# Nanobody design against an ANR family transcriptional regulator

Target, an ANR family transcriptional regulator: MNSTTPRTQRRRQPPLEVNQSLIEKLNGFVESARKGEQDADYEYAIRMWRFAIQIVEQLSHREAEKRVPYYLNRIDFCEKMVKRGKRS

Starting nanobody, numbered sequentially along the chain: DVQLVESGGGLVQPGGSLRLSCAASGFTFRIKQMGWFRQAPGKEREFIGAIYVKYGLIYYAVSEKGRFTISRDNSKNTLYLQMNSLRPEDTAVYYCAAAGEYSGVYRPGNYDYWGQGTLVTVSS

Computed backbone of the complex, before any changes:
Amino acid sequence: MNSTTPRTQRRRQPPLEVNQSLIEKLNGFVESARKGEQDADYEYAIRMWRFAIQIVEQLSHREAEKRVPYYLNRIDFCEKMVKRGKRS
Amino acid sequence: DVQLVESGGGLVQPGGSLRLSCAASGFTFRIKQMGWFRQAPGKEREFIGAIYVKYGLIYYAVSEKGRFTISRDNSKNTLYLQMNSLRPEDTAVYYCAAAGEYSGVYRPGNYDYWGQGTLVTVSS
């Protein structure tokens, strides 16, 4: 797709294979973020939730509106847990 | 880049109210979160509250619940802090901060841009 664009090509949706790859990456980051929370590795979980936000915003505006509020709530939960653990 | 300017600080009696403003200018499209912090003499910067701009999600420090309200004017790139029932312990320099990444709102180190602060003095 990108290698042969003759002019401006802004309207095109990513190919189906690219969307599937993004979905797989999203699922991986969400799973990793949840695992990080379960293991009390909250700095890691924050990084994984941030990547999940980046991917879902690339995937679609509608999905981002549905999911990003939840991911942000998880980031701030993890942030509180990091602050408690580092009490200095 | 992004510039932040706080205003609205001053002297107020205990029990009074103040409304602080933070005007953002420059490349404001980069801002993903904005927050309020304060620093009393000899103390570390303390989180007050913040907003995730695009999604409108607002978070407050537990210690400030019910007295302080954050709001934002989406058309003016201006963040507000309404402070009610002020106490002498609220005396501090109040700072506005912003970040270009989703980093969590609580830690000062998560913010890339800072205003110079506005002094609030609550004196009996």

All structures and binding outcomes here are computational estimates, and none has been measured.

Step 1. Following Y55N and Y59H in CDR2, predicted binding falls far below that of the starting design, which serves as the reference until bettered. Y55 hydrogen-bonds to target E57 and rests against target V68, P69 and L72, while Y59 hydrogen-bonds to target N73 and lies against target D76. The variant has no reliable pose, but its smaller side chains probably cover less of this surface.

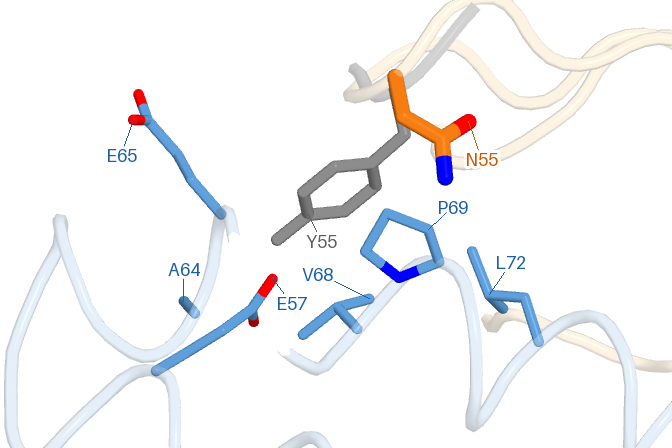
Y55N overlaid on the reference pose near target E57, V68, P69 and L72, with the old side chain gray, the new one orange and target residues blue. These views use one predicted model apiece and draw its polar contacts as dashes; a bond that most other predictions lack is treated as absent in the text.

Step 2. Relative to the reference, Y52V with Y102Q is predicted to bind far worse. Y52 in CDR2 touches target L72 and hydrogen-bonds to target D76; Y102 in CDR3 covers target I53 and L72 and forms a backbone hydrogen bond with target R50. Removing both rings may strip this hydrophobic patch, though the variant cannot be placed with confidence.

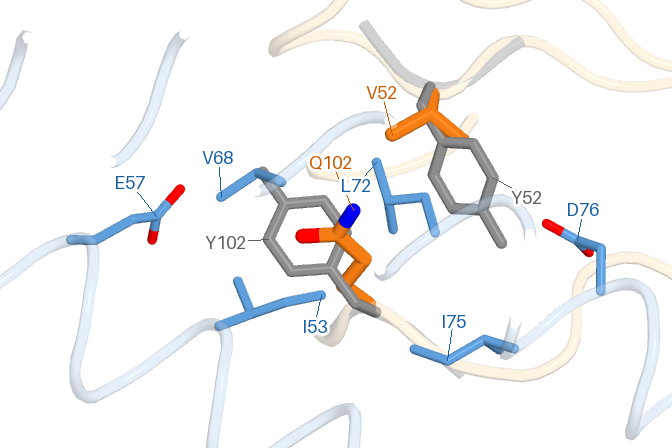
Y52V and Y102Q overlaid on the reference pose near target I53, L72 and D76.

Step 3. Y55I, V105A and R107W: a much worse predicted binder, with no dependable pose. Isoleucine cannot supply the hydroxyl of Y55, and tryptophan cannot reproduce the salt bridges from CDR3 residue R107 to target E43 and E79. V105 bonds to target D76 through its backbone, which alanine could in principle still do.

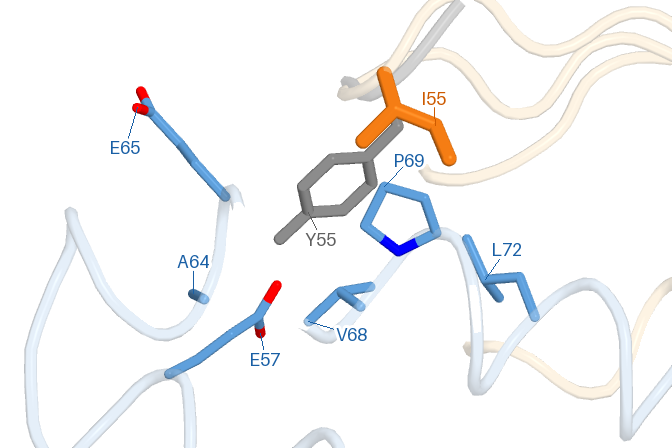
Y55I overlaid on the reference pose near target E57, V68 and P69.

Step 4. When Y55I and L57Y enter the reference, predicted binding declines. Both original residues lie against target P69 and L72. Isoleucine gives up the hydrogen bond to target E57, and a new tyrosine nearby apparently fails to compensate, although the pose is uncertain.

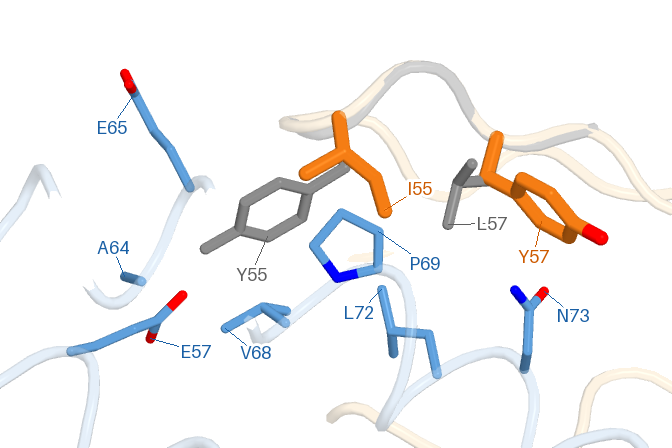
Y55I and L57Y overlaid on the reference pose near target E57, P69 and L72.

Step 5. Introduced into the reference, Y52I and Y59K produce essentially no net change in predicted binding. I52 still touches target L72 but loses the tyrosine's contacts with target D76. K59 keeps a hydrogen bond to target N73 and forms a salt bridge with target D76, which may offset that loss. Elsewhere, Y55 reaches target E65 and L57 leaves target L72. Neither replacement is kept.

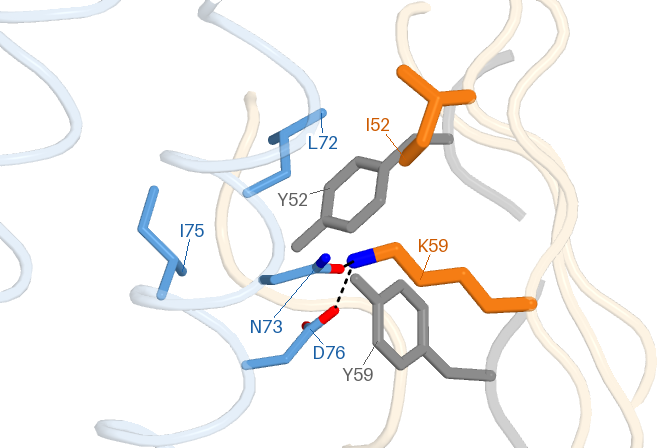
Y52I and Y59K beside target L72, N73 and D76.

Step 6. Following Y52M and Y106K, predicted binding is reduced. Methionine lacks the hydroxyl that Y52 offers target D76, and lysine removes a CDR3 ring lying across target D76, E79 and K80. A positive charge could suit those acidic residues, but without a reliable pose the fate of either side chain is unclear.

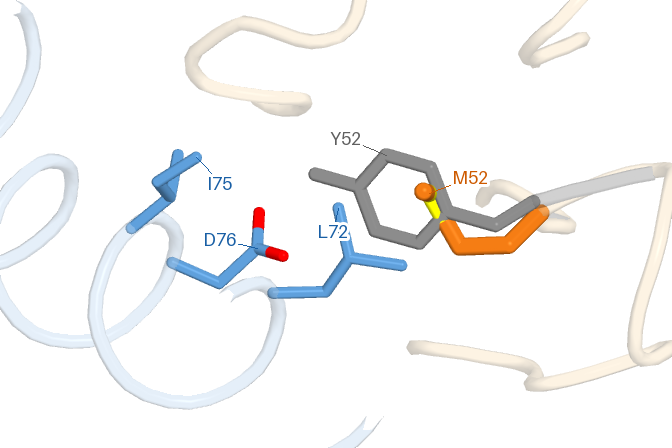
Y52M overlaid on the reference pose near target L72, I75 and D76.

Step 7. Relative to the reference, G100D with S103G is expected to bind better. In CDR3, position 100 makes no lasting target contact before or after, and position 103 only grazes target R50, I75 and E79 in either form. These contacts do not explain the gain; a change in loop shape is one possibility. Both replacements pass into the new reference.

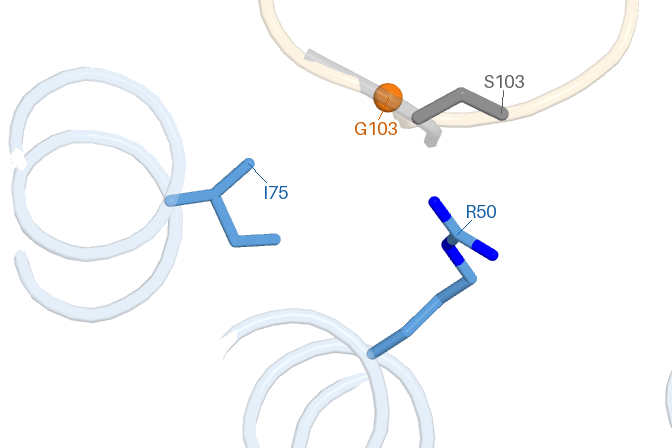
S103G beside target R50 and I75.

Step 8. Y55F and E101D: a far worse binder by prediction, lacking a trustworthy pose. In the current reference, Y55 sits against target A64, E65 and V68 and hydrogen-bonds to target E57, while E101 in CDR3 just brushes target R50. Phenylalanine keeps the ring but cannot form that bond, suggesting that the hydroxyl matters, although the shorter acid at 101 may also contribute.

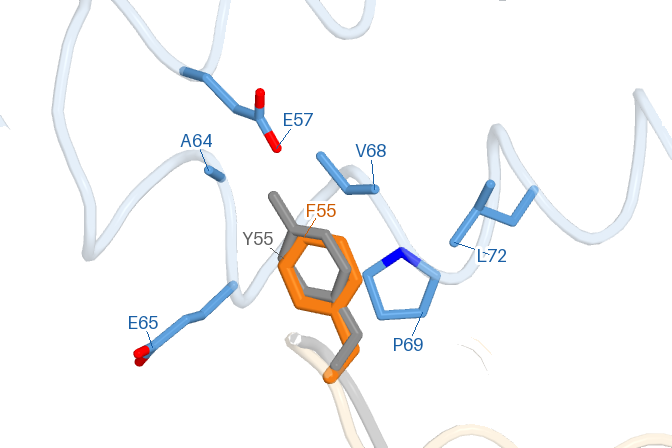
Y55F overlaid on the reference pose near target E57, A64, E65 and V68.

Step 9. When Y52K and R107K are introduced, predicted binding declines sharply, and no convincing pose emerges. Y52K puts a charge where a ring meets target L72 and D76, which may suit the leucine poorly. R107 lies against target E79 and makes a backbone hydrogen bond to it; lysine preserves the charge but lacks arginine's broad, flat end.

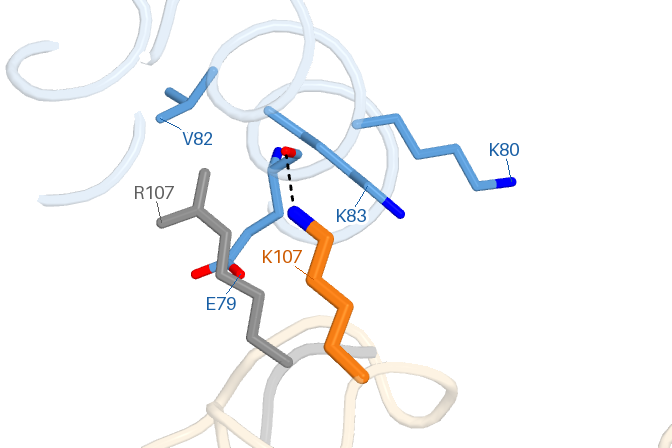
R107K beside target E79, K80, V82 and K83.

Step 10. Introduced into the reference, Y52H, Y55N and L57F produce a large loss in predicted binding. The original CDR2 residues together cover the target from A64 to D76, with hydrogen bonds to target E57 and D76. Two smaller polar side chains and a bulkier one at 57 plausibly disturb that fit, but the new contacts cannot be assigned.

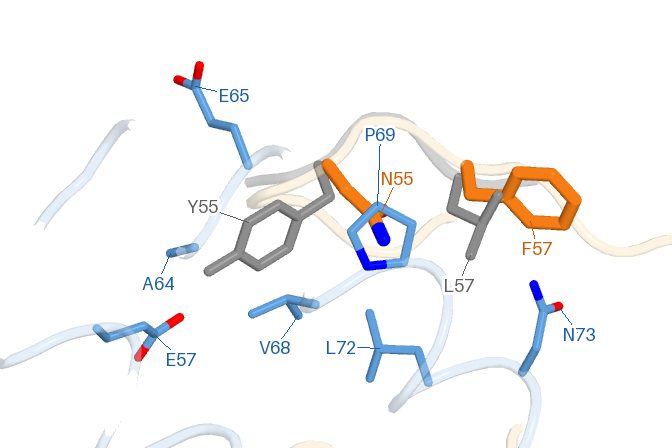
Y55N and L57F overlaid on the reference pose near target E57, V68, P69 and L72.

Step 11. Following Y106H and N110H in CDR3, modelled binding is weaker. H106 stays against target E79 and K80 but loses the contact with target D76 and the backbone hydrogen bond to target E79. N110 also hydrogen-bonds to that glutamate, whereas H110 only skims it and target R50. The looser hold on this acidic patch seems to outweigh new packing between E101 and target R50.

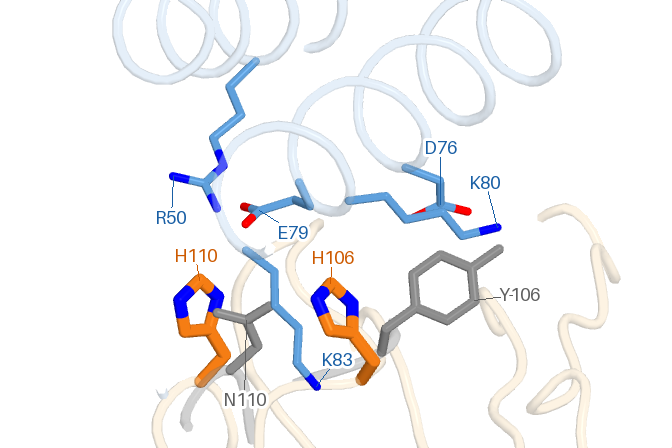
Y106H and N110H beside target R50, D76, E79 and K80.

Step 12. Relative to the reference, V105E, Y106K and N110Y together are predicted to bind far worse. All three original residues hydrogen-bond to target E79, the first two through the backbone, and V105 also bonds to target D76. Glutamate at 105 may be repelled by these acids, and tyrosine may be too large at 110, though there is no reliable pose to check.

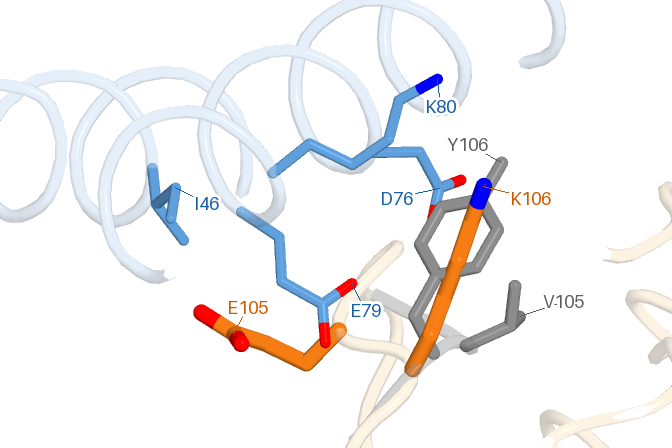
V105E and Y106K overlaid on the reference pose near target D76, E79 and K80.

Step 13. Y55T, Y59W and Y102V: a much weaker predicted binder, with its placement unresolved. Threonine is probably too short to reach target E57 as Y55 does, and valine offers target I53 and L72 less surface than Y102. Tryptophan stays aromatic but lacks the hydroxyl that Y59 presents to target N73.

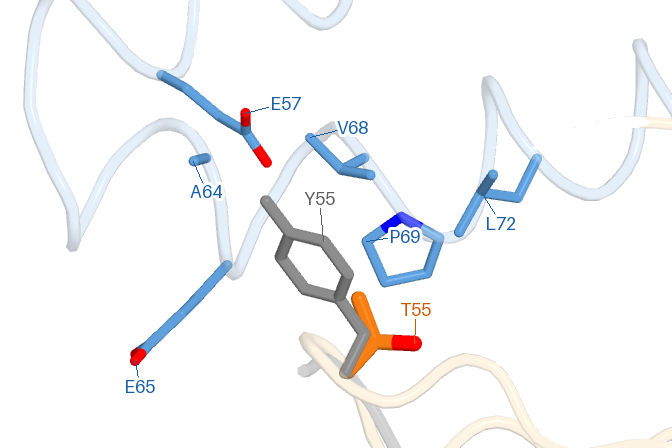
Y55T overlaid on the reference pose near target E57, A64, E65 and V68.

Step 14. When Y52S and V105N enter the reference, computed binding drops steeply, leaving no credible pose. Serine has little hydrophobic surface for target L72, which both tyrosine and the isoleucine of step 5 touch. Asparagine might also shift the backbone through which V105 bonds to target D76 and E79.

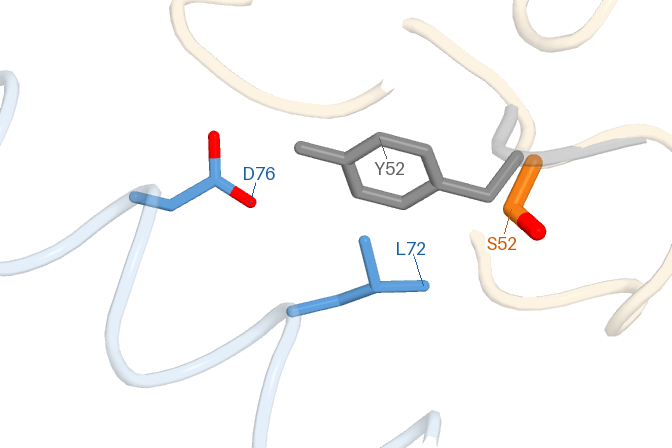
Y52S overlaid on the reference pose near target L72 and D76.

Step 15. Introduced into the reference, L57A, A99G and Y106R produce a gain in predicted binding. R106 retains the tyrosine's contacts with target E79 and K80 and forms a salt bridge with target D76, which may outweigh its closeness to the like-charged K80. A57 largely withdraws from target P69 and L72, and CDR3 position 99 has no stable contact either way. Y55 gains contact with target L72 and Y102 a hydrogen bond to target E57, while Y52 and V105 let go of target D76. The credit cannot be divided, and all three replacements carry forward.

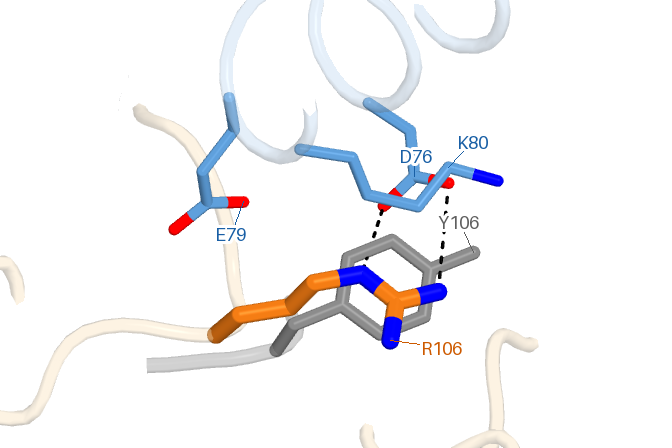
Y106R beside target D76, E79 and K80.

Step 16. Following D100E and V105P, predicted binding is enhanced. Position 105 trades a backbone hydrogen bond to target E79 for a proline ring resting on target D76, which may also stiffen CDR3. Position 100 still has no steady partner. Y59 gains contact with target L72, and R107 loses its backbone bond to target E79. Both replacements are kept, their separate effects unknown.

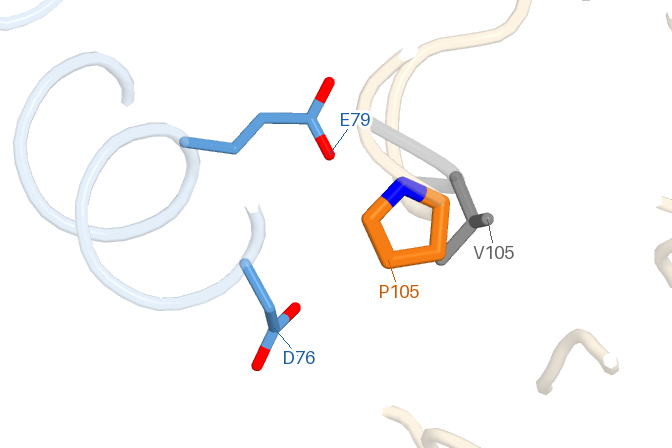
V105P beside target D76 and E79.

The best design, from step 16, carries L57A, A99G, G100E, S103G, V105P and Y106R, and is predicted to bind far better than the start, with a confidently modelled interface.

Final nanobody: DVQLVESGGGLVQPGGSLRLSCAASGFTFRIKQMGWFRQAPGKEREFIGAIYVKYGAIYYAVSEKGRFTISRDNSKNTLYLQMNSLRPEDTAVYYCAAGEEYGGPRRPGNYDYWGQGTLVTVSS

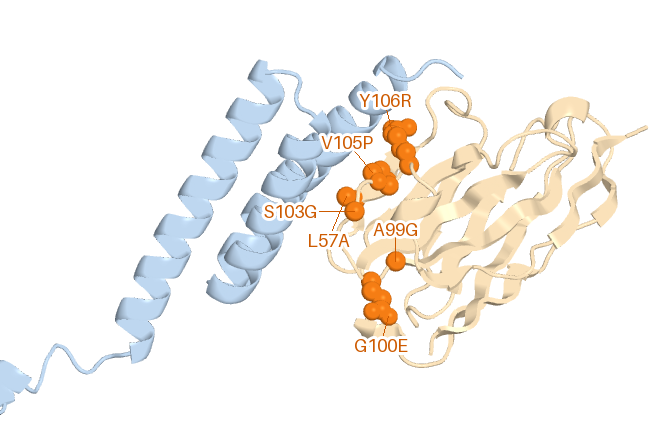
The final complex, with the target pale blue, the binder pale orange and side chains that differ from the start as orange spheres.

The predictions favor a binder that covers the target's hydrophobic I53, V68 and L72 with tyrosines and pairs with the surrounding charges. Y55 and Y102 combine packing with hydrogen bonds to target E57, which also forms a salt bridge with binder K54. Y52 and Y59 meet target L72, with Y59 also bonding to target N73; isoleucine and lysine, respectively, are tolerated there as a pair.

Facing target E43, D76 and E79, the models favor arginines at 106 and 107 and a small hydrogen-bonding asparagine at 110, while binder E101 pairs with target R50. Proline at 105, glycines at 99 and 103, an acid at 100 and alanine at 57 all accompany predicted gains, though only in combination. The predictions disfavor combinations that replace Y55, shrink Y102, put a polar or charged residue in place of Y52, alter R107 or N110, or bring an acid to 105 beside the target's acidic patch.